Researcher: The target is a DUF2969 domain-containing protein from Enterococcaceae: MKKNKDIEVRIEETKKTISGSTYDVTELYIGKKKIGEVLAYGPKEFQSFMDNEELGASKSLDLAIESIIRQWNLHE

The starting nanobody, numbered sequentially like the target, is: EVQLVESGGGLVQPGRSLTLSCAASGFPVSSAYMGWYRQAPGKQRELVAAIGLTGPTYADSVKGRFTISRDNAKNSIYLQMNSLRPEDTALYYCAAFVPSSMIFYWGQGTQVTVSS

Backbone model:
């Protein structure tokens, strides 16, 4: 079969408390598999994670999500 | 409705050049993570080049020979392929991750054949 299927990346929004402070978390999924997450430390400070490893910080949520998608594509 | 339409494939001799085009509709290419992938018979699909909110990235096998670019006015991306080799023979796909939908979309592909 030569046709590729579109792939939905689903998000889940949750919160984490770290040392008394609560941060917003955006979790990314393909199907039931979590492929990464983004912690919002501030309005222009987003940290991306994949496989419990830091990928880097970004100044927007969109940039943080893209960094996870880019890393996922390199290993998939 | 999102659509990706590839064009520019063909049969060329080794050492020649081709330019692939991917016309996008349904989203602005300036906001998406887009790329070119290729698949040869019996092999896994591989990323060739990608461009997003950050600058372009390339597979090691094509660095220095291929260039991805984006034209926001034509809502298109391109792959300039220079110094083509027989091992570049593959079906080339345009693909896009569109943040507004959170979906990774695929085109139907355009064939590139490099042969004497």

Modeller: All structures and binding outcomes here are predicted from modelled interfaces, not measured.

Researcher: With T54->E and F104->Q, does the nanobody bind more tightly or more loosely?

Modeller: More loosely, by prediction, so the starting design remains the current lead. In CDR2, E54 loses threonine's hydrogen bonds to target E66 and R70. In CDR3, Q104 keeps the backbone hydrogen bond to target I7 but gives up the ring's packing against I7, I69 and W72. Either loss could be responsible.

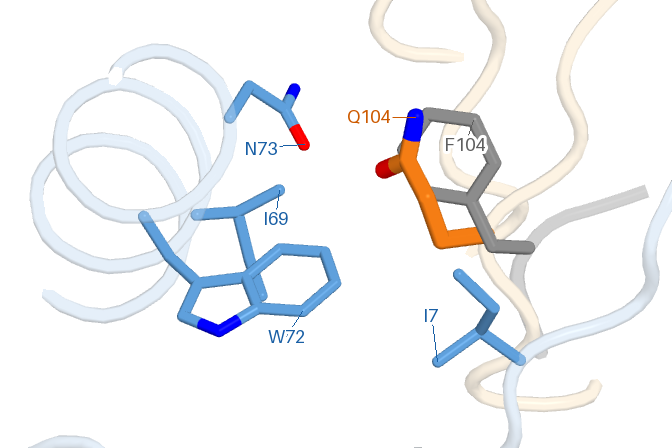
F104->Q beside target I7, I69, W72 and N73, with the old side chain gray, the new one orange and target residues blue. Throughout, dashed lines are the polar contacts of just the one model drawn; the description keeps to bonds found in a majority of the models.

Researcher: After G52->R and L53->F, does binding go down?

Modeller: Yes, predicted binding falls sharply, and the variant cannot be placed reliably. In CDR2, G52 grazed target E66 while L53 lay against D62, L63 and E66. Larger side chains may not fit so close to that helix.

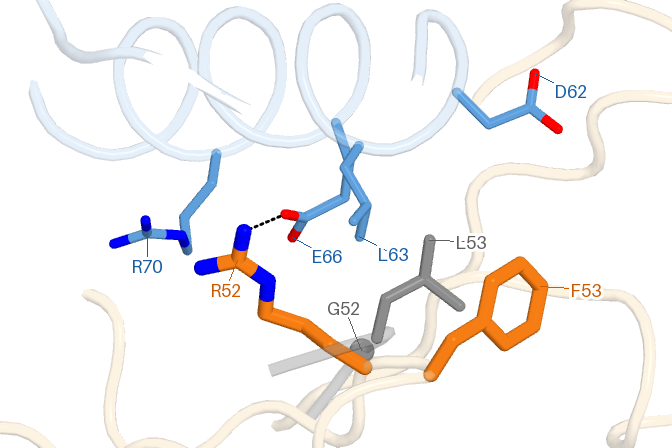
G52->R and L53->F near target D62, L63, E66 and R70.

Researcher: Tell me if combining T54->E, G55->T, I103->T and F104->Q compromises binding.

Modeller: No, modelled binding is about the same, and the current lead stays. This time Q104 hydrogen-bonds to target N73 and touches I69, while E54 rests on target L63, perhaps offsetting the lost contacts. T103 keeps target E8 but loses D6, and position 55 makes no lasting contact either way.

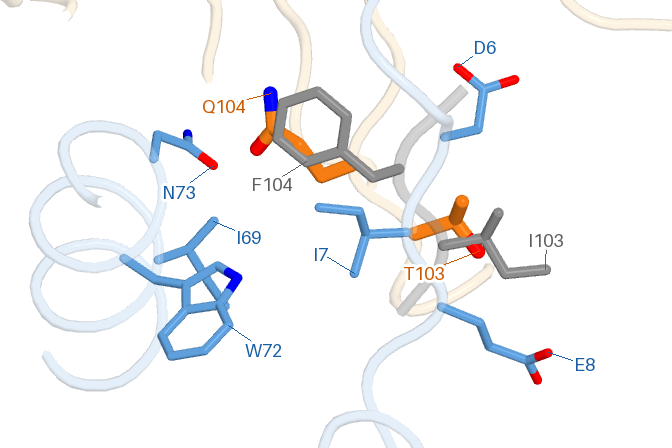
F104->Q and I103->T with target D6, I7, E8, I69, W72 and N73.

Researcher: Is binding better after G52->N, L53->I, F104->Y and Y105->F, or not?

Modeller: No, it is predicted to be far worse. These mutations disturb both CDR2, against target D62, L63 and E66, and CDR3, against D6, I7, I69 and W72. No dependable complex emerges to show which matters.

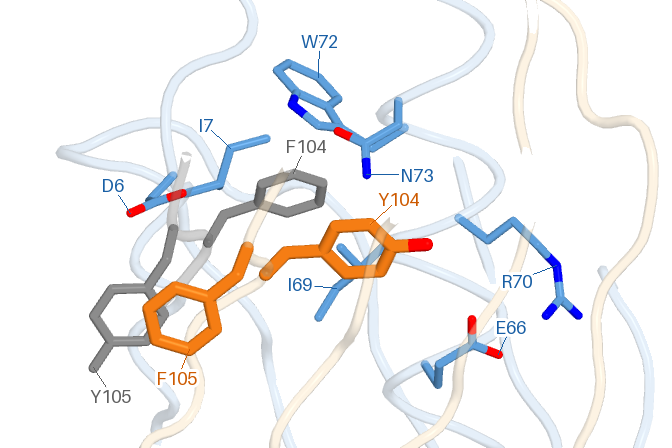
F104->Y and Y105->F among target residues including D6, I7, I69 and W72.

Researcher: Do Y33->I, I103->Q, F104->L and Y105->R make binding tighter or looser?

Modeller: Much looser in the prediction, with no trustworthy binding mode. Y33 in CDR1 covered target E66, I69 and R70, while the CDR3 residues lined target D6 to E8. Removing three aromatic rings together may cost too much packing.

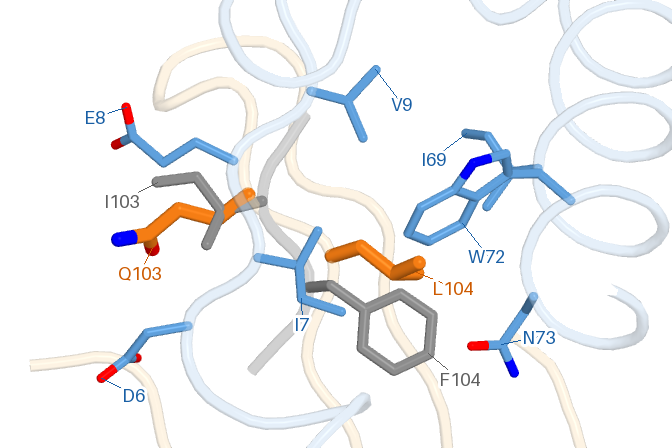
F104->L and I103->Q near target D6 to V9, I69, W72 and N73.

Researcher: After Y33->D and F104->Q, does binding drop?

Modeller: No, predicted binding rises, and both mutations enter the current lead. D33 trades tyrosine's broad packing for a salt bridge to target R70, despite sitting near the like-charged E66. Q104 trades phenylalanine's hydrophobic contacts for a hydrogen bond to target N73, keeping its backbone bond to I7. These polar pairings seem to outweigh binder T54 losing its hydrogen bonds, though this step cannot divide the credit.

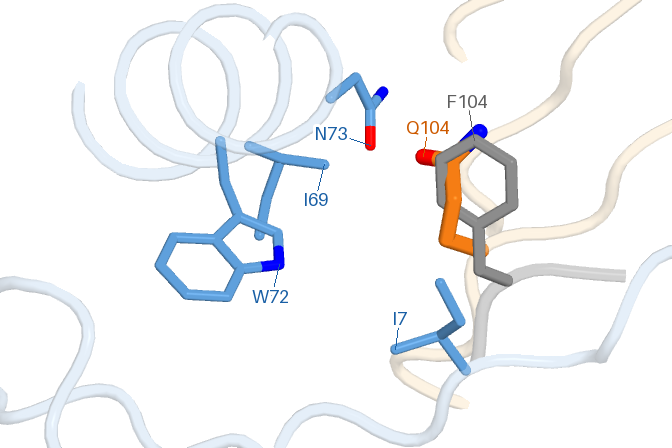
F104->Q with target I7, I69, W72 and N73.

Researcher: Tell me if D33->L with I103->L compromises binding.

Modeller: Yes, severely, according to the model, which finds no convincing arrangement. Leucine cannot replace D33's salt bridge to target R70. Binder I103 only skimmed target D6, I7 and E8, so the missing charge is the likelier cause, though it is not isolated.

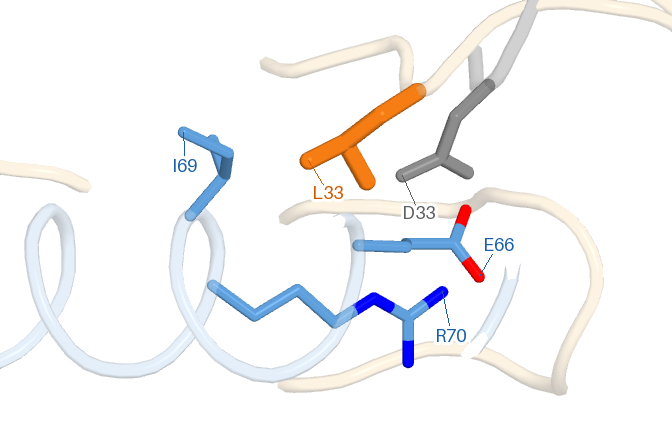
D33->L beside target E66, I69 and R70.

Researcher: Is binding better after S31->T, D33->Y, P99->F and Q104->F?

Modeller: No, it is computed to be worse. The restored aromatics both touch target I69, but the salt bridge to R70 and glutamine's hydrogen bond to N73 disappear. F99 reaches target D62, I65 and E66, where proline had no stable contact, apparently without making up the difference. Binder position 31 stays off the interface.

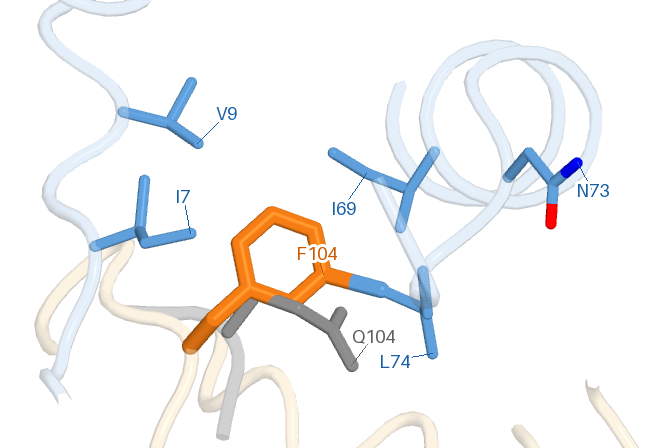
Q104->F with target I7, V9, I69, N73 and L74.

Researcher: Does the Q104->M variant bind more tightly or more loosely than the current lead?

Modeller: Far more loosely, as modelled. Methionine keeps the backbone bond and adds hydrophobic contacts with target I7, V9 and I69, but loses the hydrogen bond to N73. This single mutation suggests that a polar partner for N73 is worth more here than extra nonpolar packing.

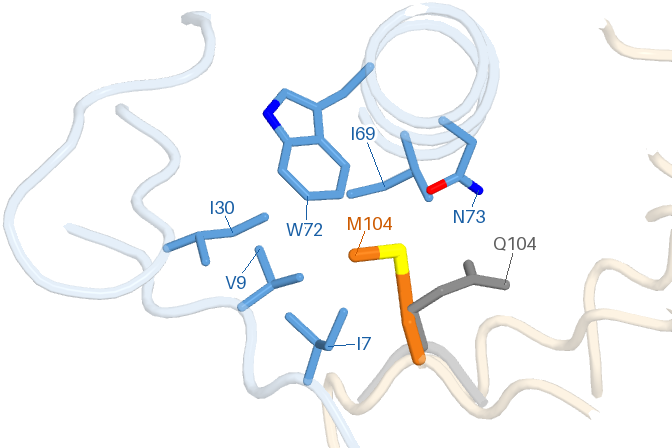
Q104->M among target I7, V9, I30, I69, W72 and N73.

Researcher: After F97->M, does binding go down?

Modeller: Yes, predicted binding drops steeply, with no reliable placement. F97 in CDR3 sat on a hydrophobic patch formed by target V9, I65 and I69. Flexible methionine probably cannot fill it as a rigid ring does.

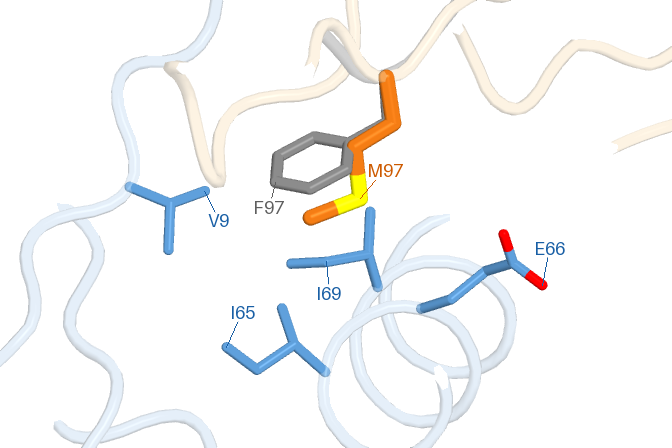
F97->M laid onto the earlier design's pose, near target V9, I65, E66 and I69.

Researcher: Tell me if F97->K compromises binding.

Modeller: Yes, the expected loss is large, and again the binding mode is uncertain. Lysine removes the ring and would bring a charge onto that nonpolar patch. The current lead keeps F97.

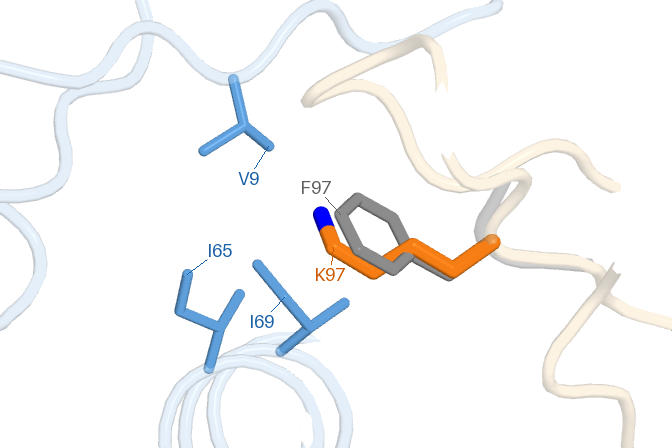
F97->K laid onto the earlier design's pose, near target V9, I65 and I69.

Researcher: Is binding better after T54->E alone, or not?

Modeller: Better, the prediction says, and E54 joins the current lead. Both residues lean on target L63, so the contacts do not explain the gain. Unlike in the first step, T54 has no hydrogen bonds to the target left to lose, which may make it cheaper to replace.

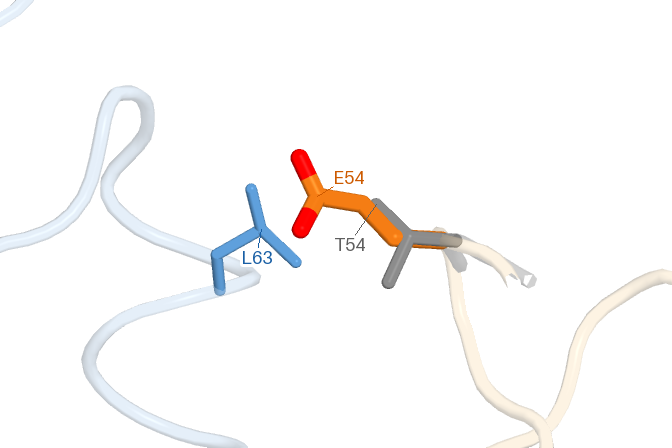
T54->E beside target L63.

Researcher: With D33->Y and T57->D, is binding tighter or looser?

Modeller: Looser, by computation. In CDR2, D57 turns threonine's hydrogen bond with target R70 into a salt bridge, while Y33 gives up its own bridge and simply rests against E66 and R70. An acid at binder position 57 appears not to substitute for one at 33.

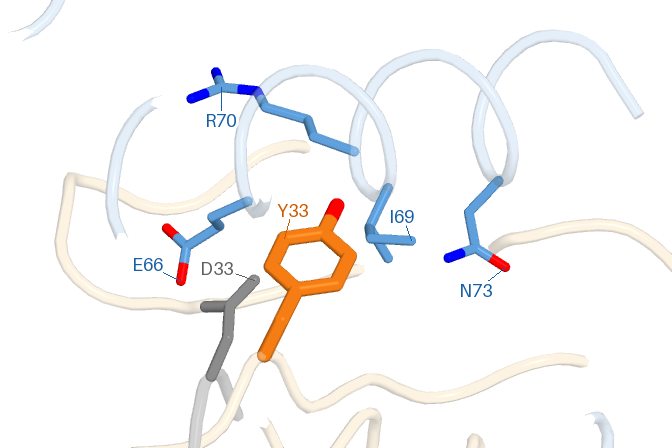
D33->Y with target E66, I69, R70 and N73.

Researcher: After I103->T, does binding fall?

Modeller: No, it is predicted to stay about level, and the mutation is not adopted at this step. Threonine retains the contact with target E8 and adds D6. These acidic neighbours seem not to require a hydrophobic side chain.

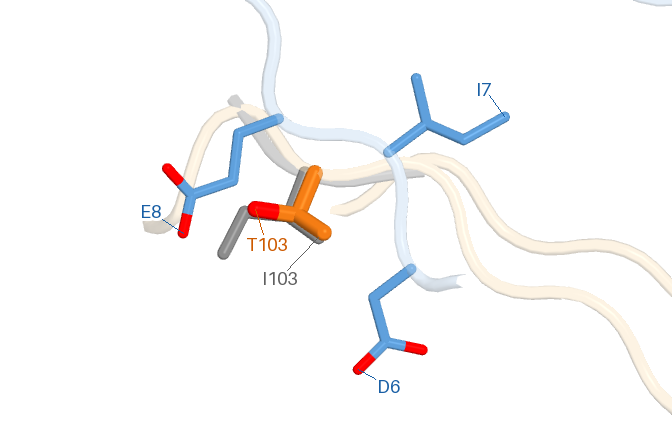
I103->T alongside target D6, I7 and E8.

Researcher: Tell me if D33->Y, T57->E, S101->T and Q104->L together compromise binding.

Modeller: Yes, modelled binding is badly compromised. E57 forms a salt bridge with target R70, but the one from binder position 33 is gone. L104 touches target I69 instead of bonding to N73, and position 101 has no consistent contact before or after. The two lost polar pairings are plausible causes.

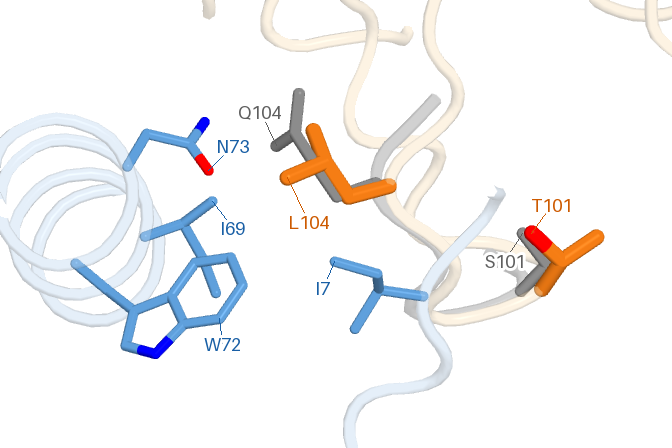
Q104->L and S101->T with target I7, I69, W72 and N73.

Researcher: Is binding better after G52->E?

Modeller: No, far worse in the model. Glycine only brushed target E66 and R70. Glutamate gains a salt bridge to R70 but approaches the negative E66, and binder L53 loses its hold on target D62, L63 and E66. Since variants with arginine or asparagine here also fared badly, albeit with other mutations, crowding may matter beyond charge.

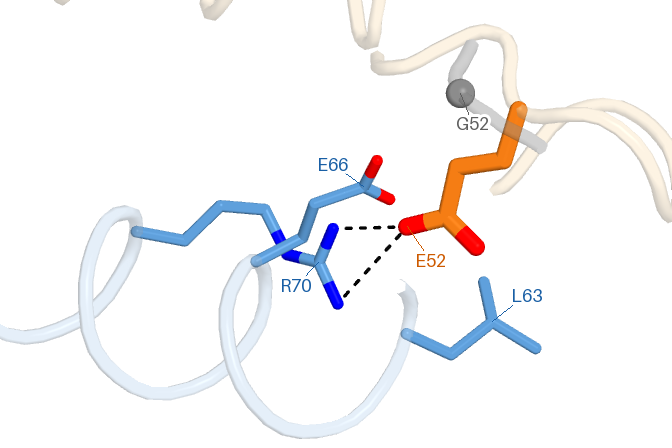
G52->E near target L63, E66 and R70.

Researcher: Do P28->T, S31->T, P99->F and I103->T tighten binding or loosen it?

Modeller: They are predicted to tighten it, and all four are carried forward. F99 adds contacts with target D62 and E66, T103 touches target D6 as well as E8, and binder M102 now reaches target I65. The two CDR1 positions remain out of steady contact. Since I103->T alone changed little, F99 is a plausible contributor, but no variant isolates it.

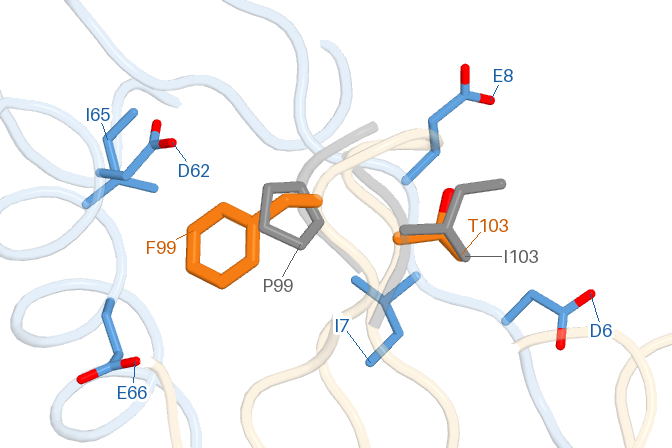
I103->T and P99->F with target D6, I7, E8, D62, I65 and E66.

Researcher: Which design is best overall?

Modeller: The one carrying P28->T, S31->T, Y33->D, T54->E, P99->F, I103->T and F104->Q. Its interface is modelled with confidence, and it is predicted to bind far better than the start: EVQLVESGGGLVQPGRSLTLSCAASGFTVSTADMGWYRQAPGKQRELVAAIGLEGPTYADSVKGRFTISRDNAKNSIYLQMNSLRPEDTALYYCAAFVFSSMTQYWGQGTQVTVSS

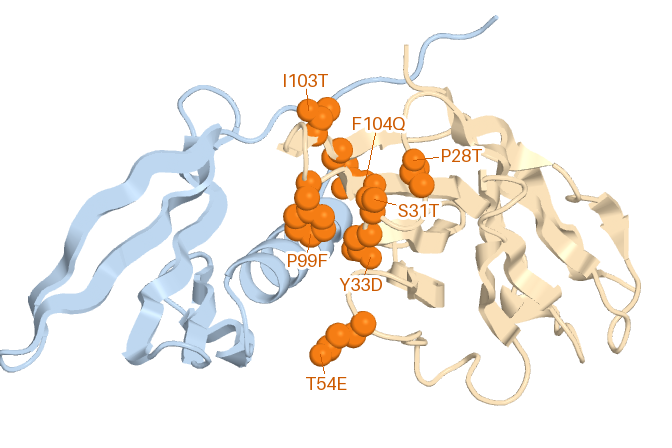
The final complex, with the target pale blue, the binder pale orange and side chains that differ from the start as orange spheres.

Researcher: What does this target want from a binder?

Modeller: The predictions favor a hydrophobic anchor flanked by specific polar partners. Binder F97 covers target V9, I65 and I69, while the backbones of binder M102 and Q104 pair with target V9 and I7. Aspartate at 33 suits target R70, and glutamine at 104 suits target N73. In CDR2, they favor glycine at 52, with L53 and E54 against target L63. Position 103 accepts isoleucine or threonine, and phenylalanine at 99 may help.

They argue against enlarging position 52, replacing the ring at 97 with a flexible or charged side chain, and trading the polar partners at 33 and 104 for hydrophobic bulk.